Mutational analysis of a nanobody against a DUF2185 domain-containing protein

The site examined on this DUF2185 domain-containing protein from Comamonadaceae posed a mixed chemical problem. Its strands exposed small aliphatic side chains, while the neighbouring loops and helix carried carboxylates. A binder had to cover the apolar surface without stranding those charges away from water. All structures and outcomes below were computational predictions, and none was measured experimentally.

Target sequence: MTWNFLQPRNLAVITTNRVVAGENEVLHVSHDEDDGGWQFLDGAAFAEADALVVGLGRMIDSDPTLAELADLPEGFVAKRRSKSDAWVRERRV

Starting nanobody (VHH): QVQLVESGGGLVQVGGSLRLSCVVSGSILRDGTLGWYRQAPGKRREMVADIWSDGDPNYAGSVKGRFTISRDNAKKTSYLQMNNVKPEDTGVYYCRLLGWGKYWGQGTQVTVSS

The two are predicted to dock like this:
Amino acid sequence: MTWNFLQPRNLAVITTNRVVAGENEVLHVSHDEDDGGWQFLDGAAFAEADALVVGLGRMIDSDPTLAELADLPEGFVAKRRSKSDAWVRERRV
Amino acid sequence: QVQLVESGGGLVQVGGSLRLSCVVSGSILRDGTLGWYRQAPGKRREMVADIWSDGDPNYAGSVKGRFTISRDNAKKTSYLQMNNVKPEDTGVYYCRLLGWGKYWGQGTQVTVSS
């Protein structure tokens, strides 16, 4: 598989325990301007105890549809209603 | 409550060395990364280096081979060894913890003089 992200596979990114467990899909992705980091979330509310930090490569390996977002600019979010729906990109306000 | 305290900043001559430290209090450091970012006047904050709890590091290309990040999990401390410093290394260096959120220190000034 070709690695299309500018960031390395071991970049630390934020996700949730439900996403890692495979209970929920990634539906909300942000590329953050404050630290150049990434968040891969299911769009549901979650507490601090639900947050996990994993390597970027692990996220892409578990859901290859995320590789499409490799060119998402800093300060943008991408949202979709399901894993089979297209991403909608918008600048974070 | 998480607090990050940086130390070791100051004035250093071009080609010299400086060691920064960051002590974390209050939070669990079992997972995630401790890292260093820097901001020069008029520029955006940029990543310098970070390191996973198992010792796996990342470096910005501009510091690779000159800077070394390390951590002591028992002391909840990260270290940034800055060698062969250049004028472009001047800036405020911030410690960052990426855990169940993003946490930042207040910053420590590093000034490289000729």

Residues were numbered sequentially along each chain, not by an antibody scheme. In the starting model, the binder's Trp52 and Leu98 lay on the target's apolar strands, while its Arg96 and Lys102 faced an aspartate cluster. Each design was made from, and compared with, the best design so far, termed the reference. All mutations were in the binder, and only improved designs were carried forward.

(1) The first design combined Asp56Thr in CDR2 with Lys102His in CDR3. Asp56 had hydrogen-bonded to target Asn10, while Lys102 had touched target Ile14 and formed salt bridges with target Asp32, Asp34 and Asp35. Due to these mutations, the predicted interaction was severely undermined, and no reliable complex emerged. A shorter, mostly neutral histidine was probably a poor partner for the aspartates, although the two effects could not be separated.

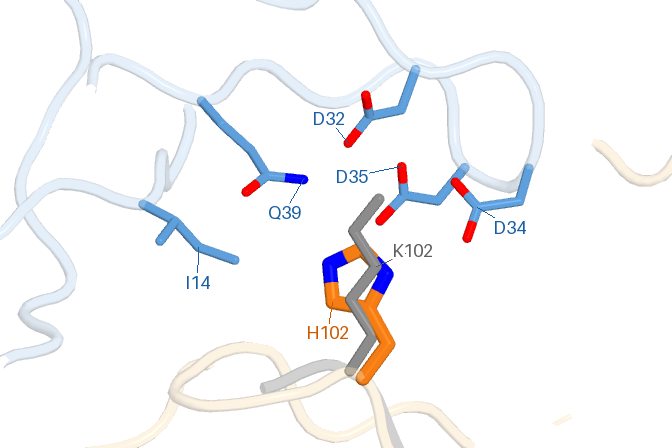
Lys102His overlaid on the reference pose near target Ile14, Asp32, Asp34 and Asp35, with the old side chain gray, the new one orange and target residues blue. Only one of the repeated predictions is pictured each time, with dashes for its possible hydrogen bonds; a bond that most other predictions lack is treated as absent in the text.

(2) Gly32Leu altered a CDR1 residue that grazed target Val53, and Arg96Phe replaced a CDR3 salt-bridge partner of target Asp35. Swapping in both left a much weaker predicted binder, which could not be placed with confidence. Phenylalanine offered the carboxylate no countercharge, and leucine may have crowded a position previously free of any side chain.

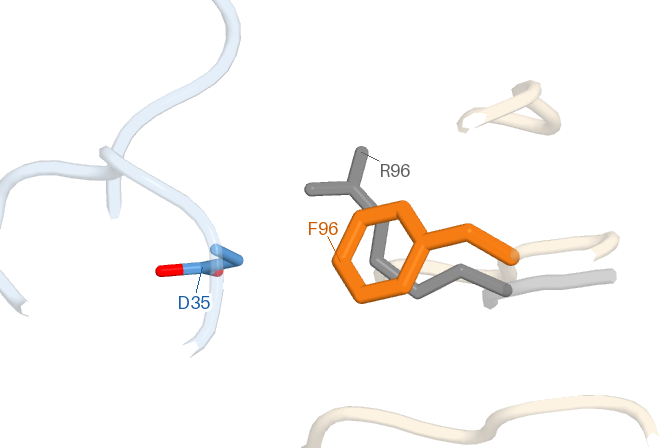
Arg96Phe beside target Asp35.

(3) Leu98Asp changed the CDR3 residue resting against target Ala12, Ile14 and Val53. For this variant, the interface was predicted to bind far worse, and its geometry was uncertain. Burying a carboxylate on an apolar patch, close to the target's own acids, was probably costly.

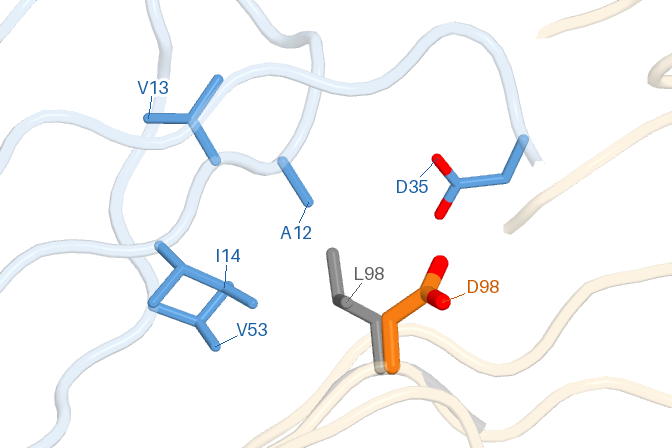
Leu98Asp overlaid on the reference pose, with target Ala12, Ile14, Asp35 and Val53.

(4) Thr33Gly removed a CDR1 side chain that lay against target Ala12. Due to this mutation alone, the modelled interaction was greatly weakened, with no dependable binding mode. Glycine may have left a gap over the alanine or made the loop too flexible.

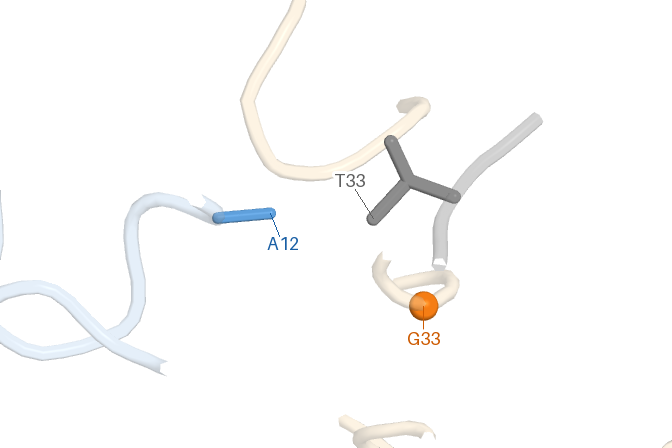
Thr33Gly beside target Ala12.

(5) Arg96Lys and Leu98Met changed, respectively, the partner of target Asp35 and the residue covering target Ala12, Ile14 and Val53. Swapping in this pair gave a weaker predicted binder. Lysine nevertheless kept the salt bridge, and methionine reached the same apolar residues. The contacts did not explain the decline, though both replacements may have held their partners less precisely.

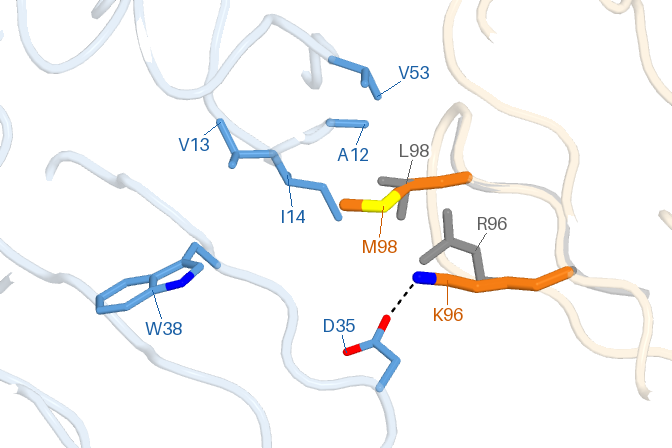
Leu98Met and Arg96Lys with target Ala12, Ile14, Asp35 and Val53.

(6) Gly32Ser added a small polar side chain where glycine had brushed target Val53. For this variant, the interface was predicted to bind better, and it became the reference. Serine made no persistent contact with the target, so any benefit was presumably indirect, perhaps through the conformation of CDR1.

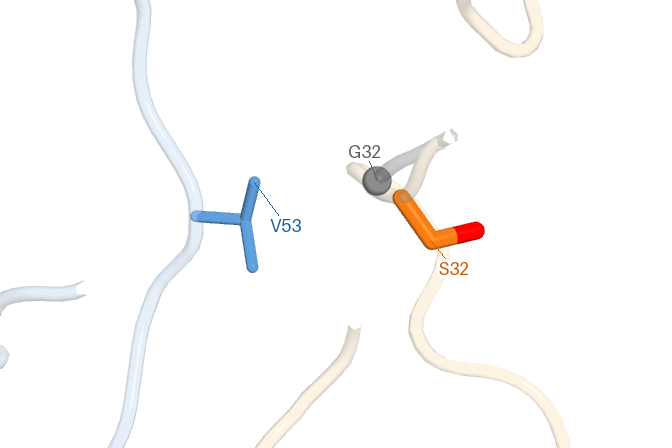
Gly32Ser near target Val53.

(7) Pro57Ser altered a CDR2 residue in marginal contact with target Asn10, and Lys102Asn replaced the lysine bridging target Asp32, Asp34 and Asp35. Due to these mutations, the computed interaction was badly undermined, and no credible complex was obtained. As in design 1, loss of the positive charge was a likely cause, although removing proline could also have loosened CDR2.

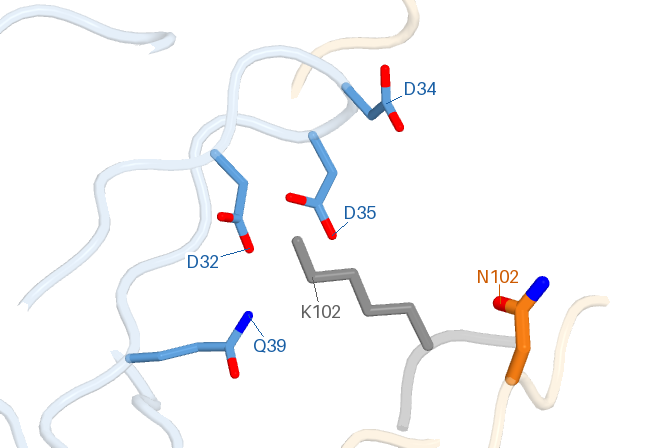
Lys102Asn with target Asp32, Asp34, Asp35 and Gln39.

(8) Gly99Thr changed a CDR3 residue that only skimmed target Ile14 and Val53. Swapping in threonine produced a stronger predicted binder, and the new reference carried both Ser32 and Thr99. Threonine touched the same residues just as lightly. Its branched side chain may instead have restrained the loop beside Leu98.

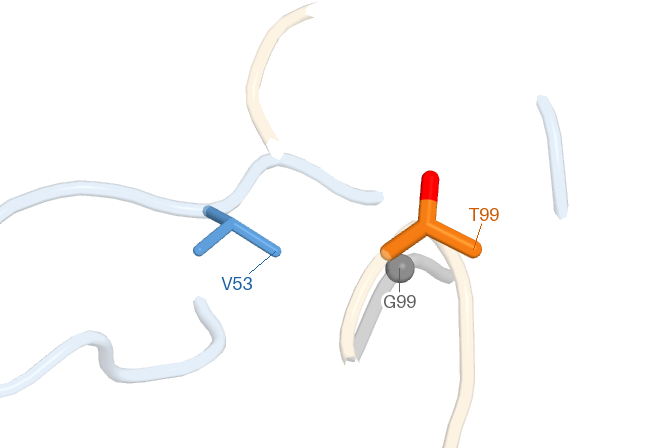
Gly99Thr near target Val53.

(9) Leu98Val shortened the residue covering target Ala12, Ile14 and Val53, while Tyr103Lys replaced a CDR3 residue grazing target Glu48. For this double variant, predicted binding was essentially no different, and the reference was kept. Valine retained target Ala12 and Val53 but lost Ile14, and lysine found no lasting partner. New contacts from the binder's Trp100, Ser32 and Asp56, to target Ile14, Val53 and Asn10 respectively, may have compensated.

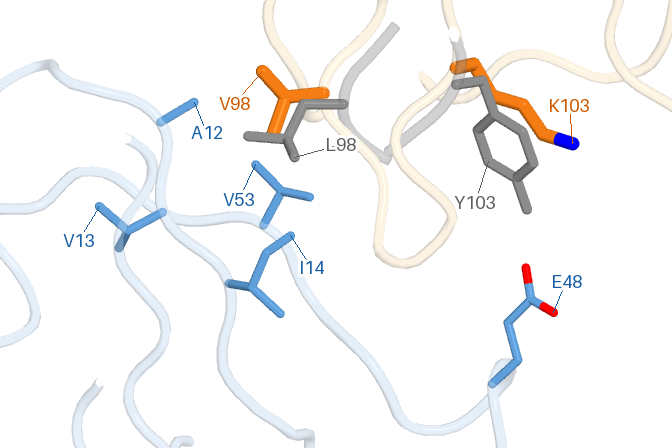
Leu98Val and Tyr103Lys with target Ala12, Ile14, Glu48 and Val53.

(10) Ser32Gly restored the original CDR1 residue, and Gly101Arg added a charge to CDR3. Neither old residue had consistently touched the target. Due to this pair, the predicted interaction was reinforced, and the design became the reference. Gly32 brushed target Val53, Arg101 brushed target Ile14, and the binder's Arg30 gained a hydrogen bond to the backbone of target Glu48. Meanwhile, the binder's Tyr37 lost its hydrogen bond to the target Asp35 backbone, and Leu98 drew away from target Val53. Extra positive charge plausibly suited the acidic site, but Arg101 formed no salt bridge and neither mutation was tested alone on this reference.

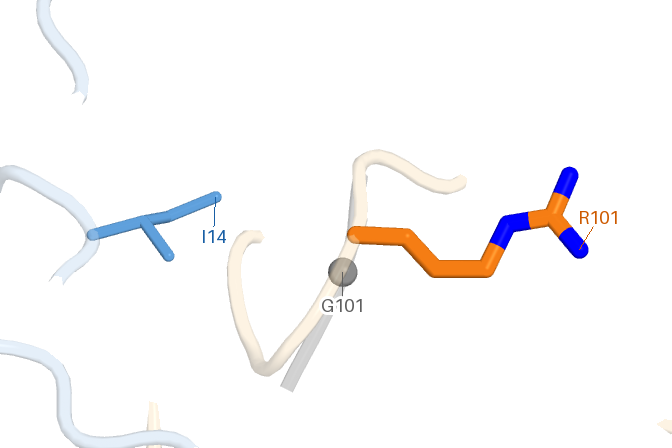
Gly101Arg near target Ile14.

(11) Thr99Gly removed the threonine lying lightly against target Ile14 and Val53. Swapping glycine back in left a weaker predicted binder, so Thr99 stayed. The light contacts persisted, but the binder's Arg30 lost its bond to the target Glu48 backbone. Together with design 8, this suggested that threonine helped by shaping the loop and its surroundings.

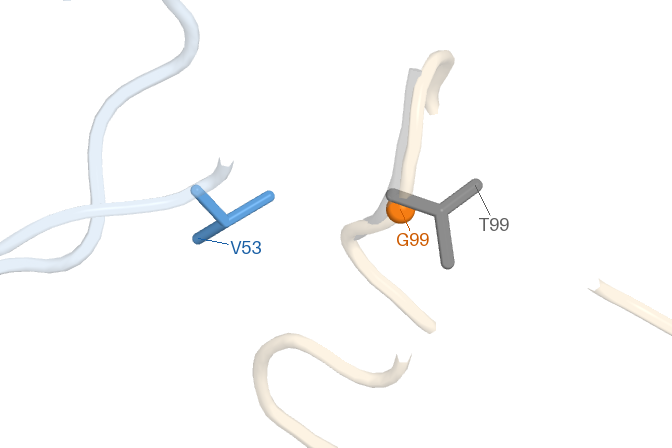
Thr99Gly near target Val53.

(12) Trp52Tyr changed the CDR2 residue that hydrogen-bonded to the backbone of target Asn10 and covered target Ala12, Val53, Val54 and Gly55. For this variant, the interface was predicted to bind far worse. Tyrosine kept only the Ala12 contact, and the binder's Asp56 also lost its bond to target Asn10. New contacts from Leu29 to target Ala49 and from Leu98 to target Val53 did not compensate. The smaller ring apparently reproduced neither the breadth of the indole nor the position of its hydrogen-bond donor.

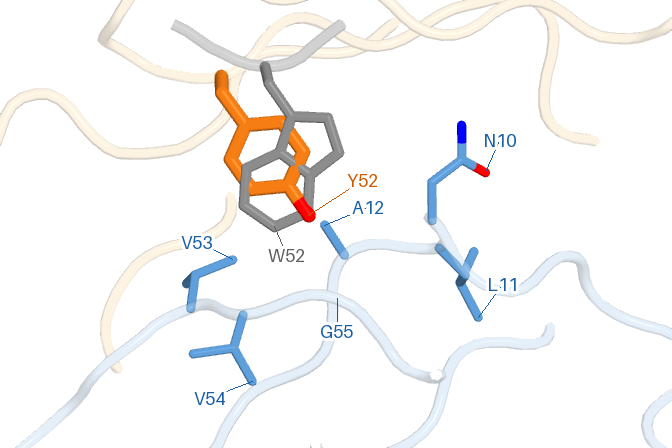
Trp52Tyr with target Asn10, Ala12, Val53, Val54 and Gly55.

(13) Leu29Ile altered a CDR1 residue resting against target Glu48. The predicted interaction was largely undisturbed by this mutation, and Leu29 was retained. Isoleucine preserved the contact and added a hydrogen bond to the glutamate through its own backbone. The position seemed tolerant of either branching pattern.

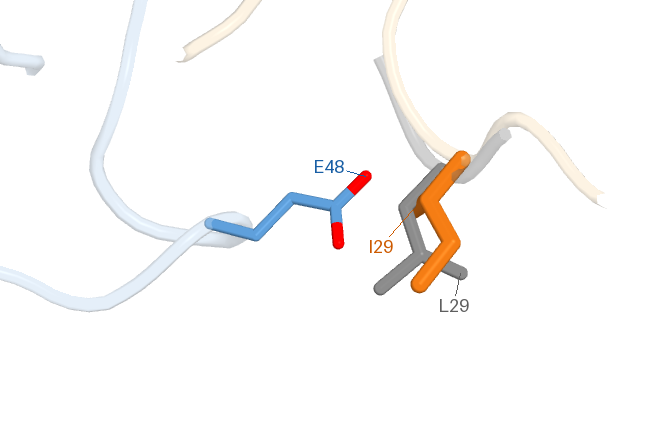
Leu29Ile beside target Glu48.

(14) Leu98Ile made the same isomeric exchange at the residue now contacting target Ala12 and Ile14. Swapping in isoleucine gave a much weaker predicted binder. It kept target Ile14 but lost Ala12, and the binder's Lys102 and Trp104 both lost close contact with target Asp34, despite gains at target Asp35 and Ala51. Branching nearer the backbone may have shifted how CDR3 sat on the site.

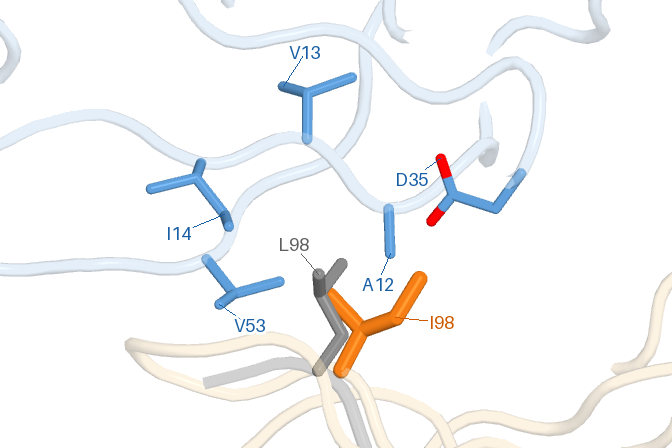
Leu98Ile with target Ala12, Ile14, Asp35 and Val53.

(15) Leu98Arg placed a long cation where leucine had met target Ala12 and Ile14. For this variant, predicted binding was far worse. Arginine touched Ile14 and formed no salt bridge. Although the binder's Trp100 gained a hydrogen bond to target Glu48, its Thr33, Trp52 and Trp104 lost contact with target Ala12, Gly55 and Asp34, respectively. The apolar patch appeared to suit neither sign of charge.

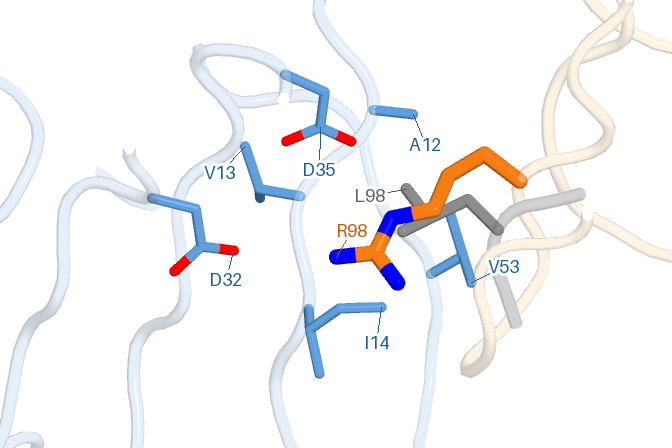
Leu98Arg with target Ala12, Ile14, Asp32, Asp35 and Val53.

(16) Arg30Leu replaced a CDR1 residue that hydrogen-bonded to the backbone of target Glu48, Ala49 and Ala51, and Arg96Lys again changed the partner of target Asp35. Due to these mutations, the predicted interaction was undermined. Leu30 no longer engaged the target, and Lys96 kept the salt bridge, while Lys102 fitted less closely against target Asp34. Leucine's lack of side-chain donors was a plausible cause, but Arg96Lys had also featured in the weaker design 5 and may have contributed.

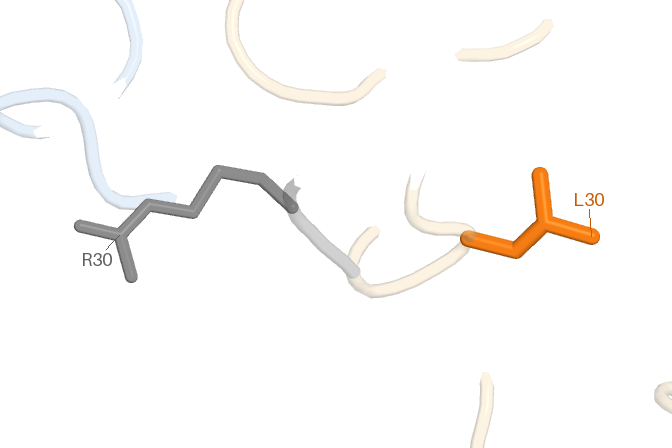
Arg30Leu, with the old binder overlaid on the new pose and no target residue near enough to be drawn.

(17) Leu98Phe introduced an aromatic ring at the position touching target Ala12 and Ile14. Swapping in phenylalanine left a far weaker predicted binder. The ring kept both contacts and reached target Val53, and some contacts formed elsewhere. However, the binder's Thr33 left target Ala12, Arg30 lost its bond to target Glu48, and Lys102 loosened against target Asp34. The added bulk probably displaced neighbouring parts of the interface.

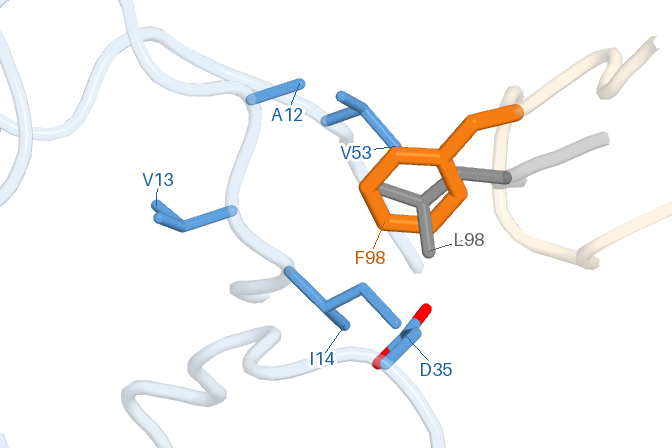
Leu98Phe with target Ala12, Ile14, Asp35 and Val53.

(18) Ile28Val shortened a CDR1 residue with no regular target contact, and Leu98Tyr replaced the leucine on target Ala12 and Ile14. For this variant, the interface was predicted to bind much worse. Val28 remained unengaged, whereas tyrosine covered target Ala12, Val13 and Ile14 and hydrogen-bonded to the target Trp38 backbone. The binder's Tyr37 and Trp100 also gained hydrogen bonds, but Trp104 lost target Asp34. These contacts did not explain so large a decline, though design 17 made aromatic bulk the likelier cause.

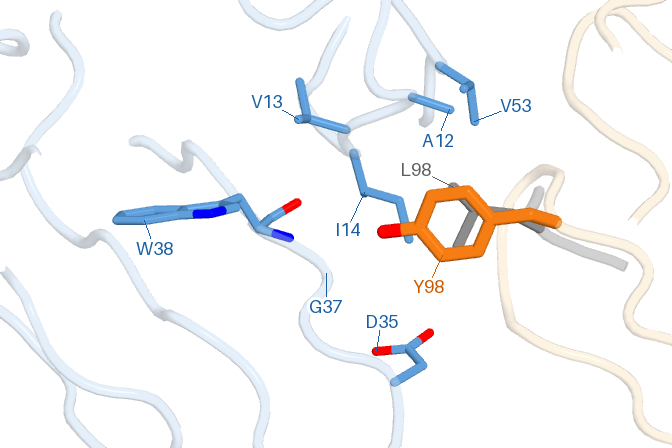
Leu98Tyr with target Ala12, Val13, Ile14 and Trp38.

(19) Leu98Val, now on its own, shortened the side chain contacting target Ala12 and Ile14. Due to this mutation, the predicted interaction was severely weakened. Valine touched target Ile14 and Val53 but not Ala12. As with isoleucine, the binder's Tyr37 regained its bond to target Asp35 while Lys102 and Trp104 lost close contact with target Asp34. Valine had been tolerated in design 9, where it kept the Ala12 contact, so its effect probably depended on Tyr103Lys or on the different residues at binder positions 32 and 101.

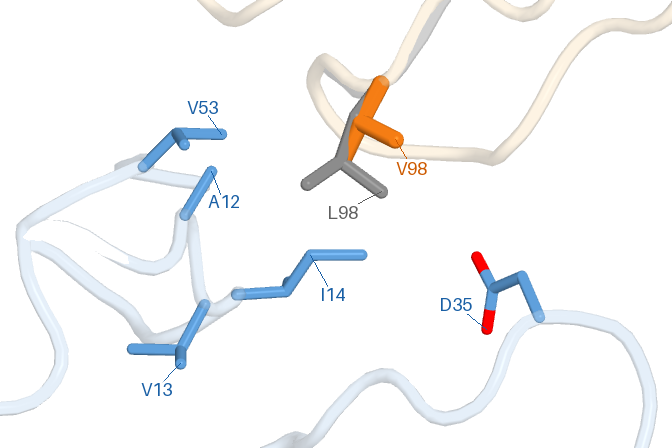
Leu98Val with target Ala12, Ile14, Asp35 and Val53.

Design 10 was the best overall. It differed from the starting nanobody only by Gly99Thr and Gly101Arg, and was predicted to bind far better, through a confidently modelled interface.

Final sequence: QVQLVESGGGLVQVGGSLRLSCVVSGSILRDGTLGWYRQAPGKRREMVADIWSDGDPNYAGSVKGRFTISRDNAKKTSYLQMNNVKPEDTGVYYCRLLTWRKYWGQGTQVTVSS

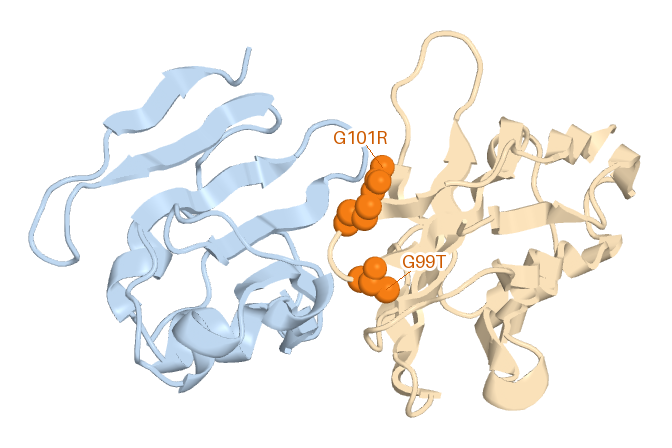
The final complex, with the target pale blue, the binder pale orange and side chains differing from the start as orange spheres.

The predictions favored a closely fitted apolar core, with the binder's Trp52 spanning target Ala12 and Val53 to Gly55, Thr33 against target Ala12, and Leu98 on target Ala12 and Ile14. Around it they favored cations and hydrogen-bond donors: Lys102 and Arg96 at the target's aspartate cluster, and Arg30 at the backbone of target Glu48, Ala49 and Ala51, although these were mutated only in pairs. The binder's Asp56 and Asn58 hydrogen-bonded to target Asn10, while framework Tyr37 and Trp104 lay against target Asp35. In CDR3, threonine was preferred to glycine at position 99, and Arg101 accompanied a further gain. The changes to avoid were shrinking Trp52 or Thr33, removing the interfacial cations, and placing charge, aromatic bulk or, in most settings, a β-branched residue at binder position 98.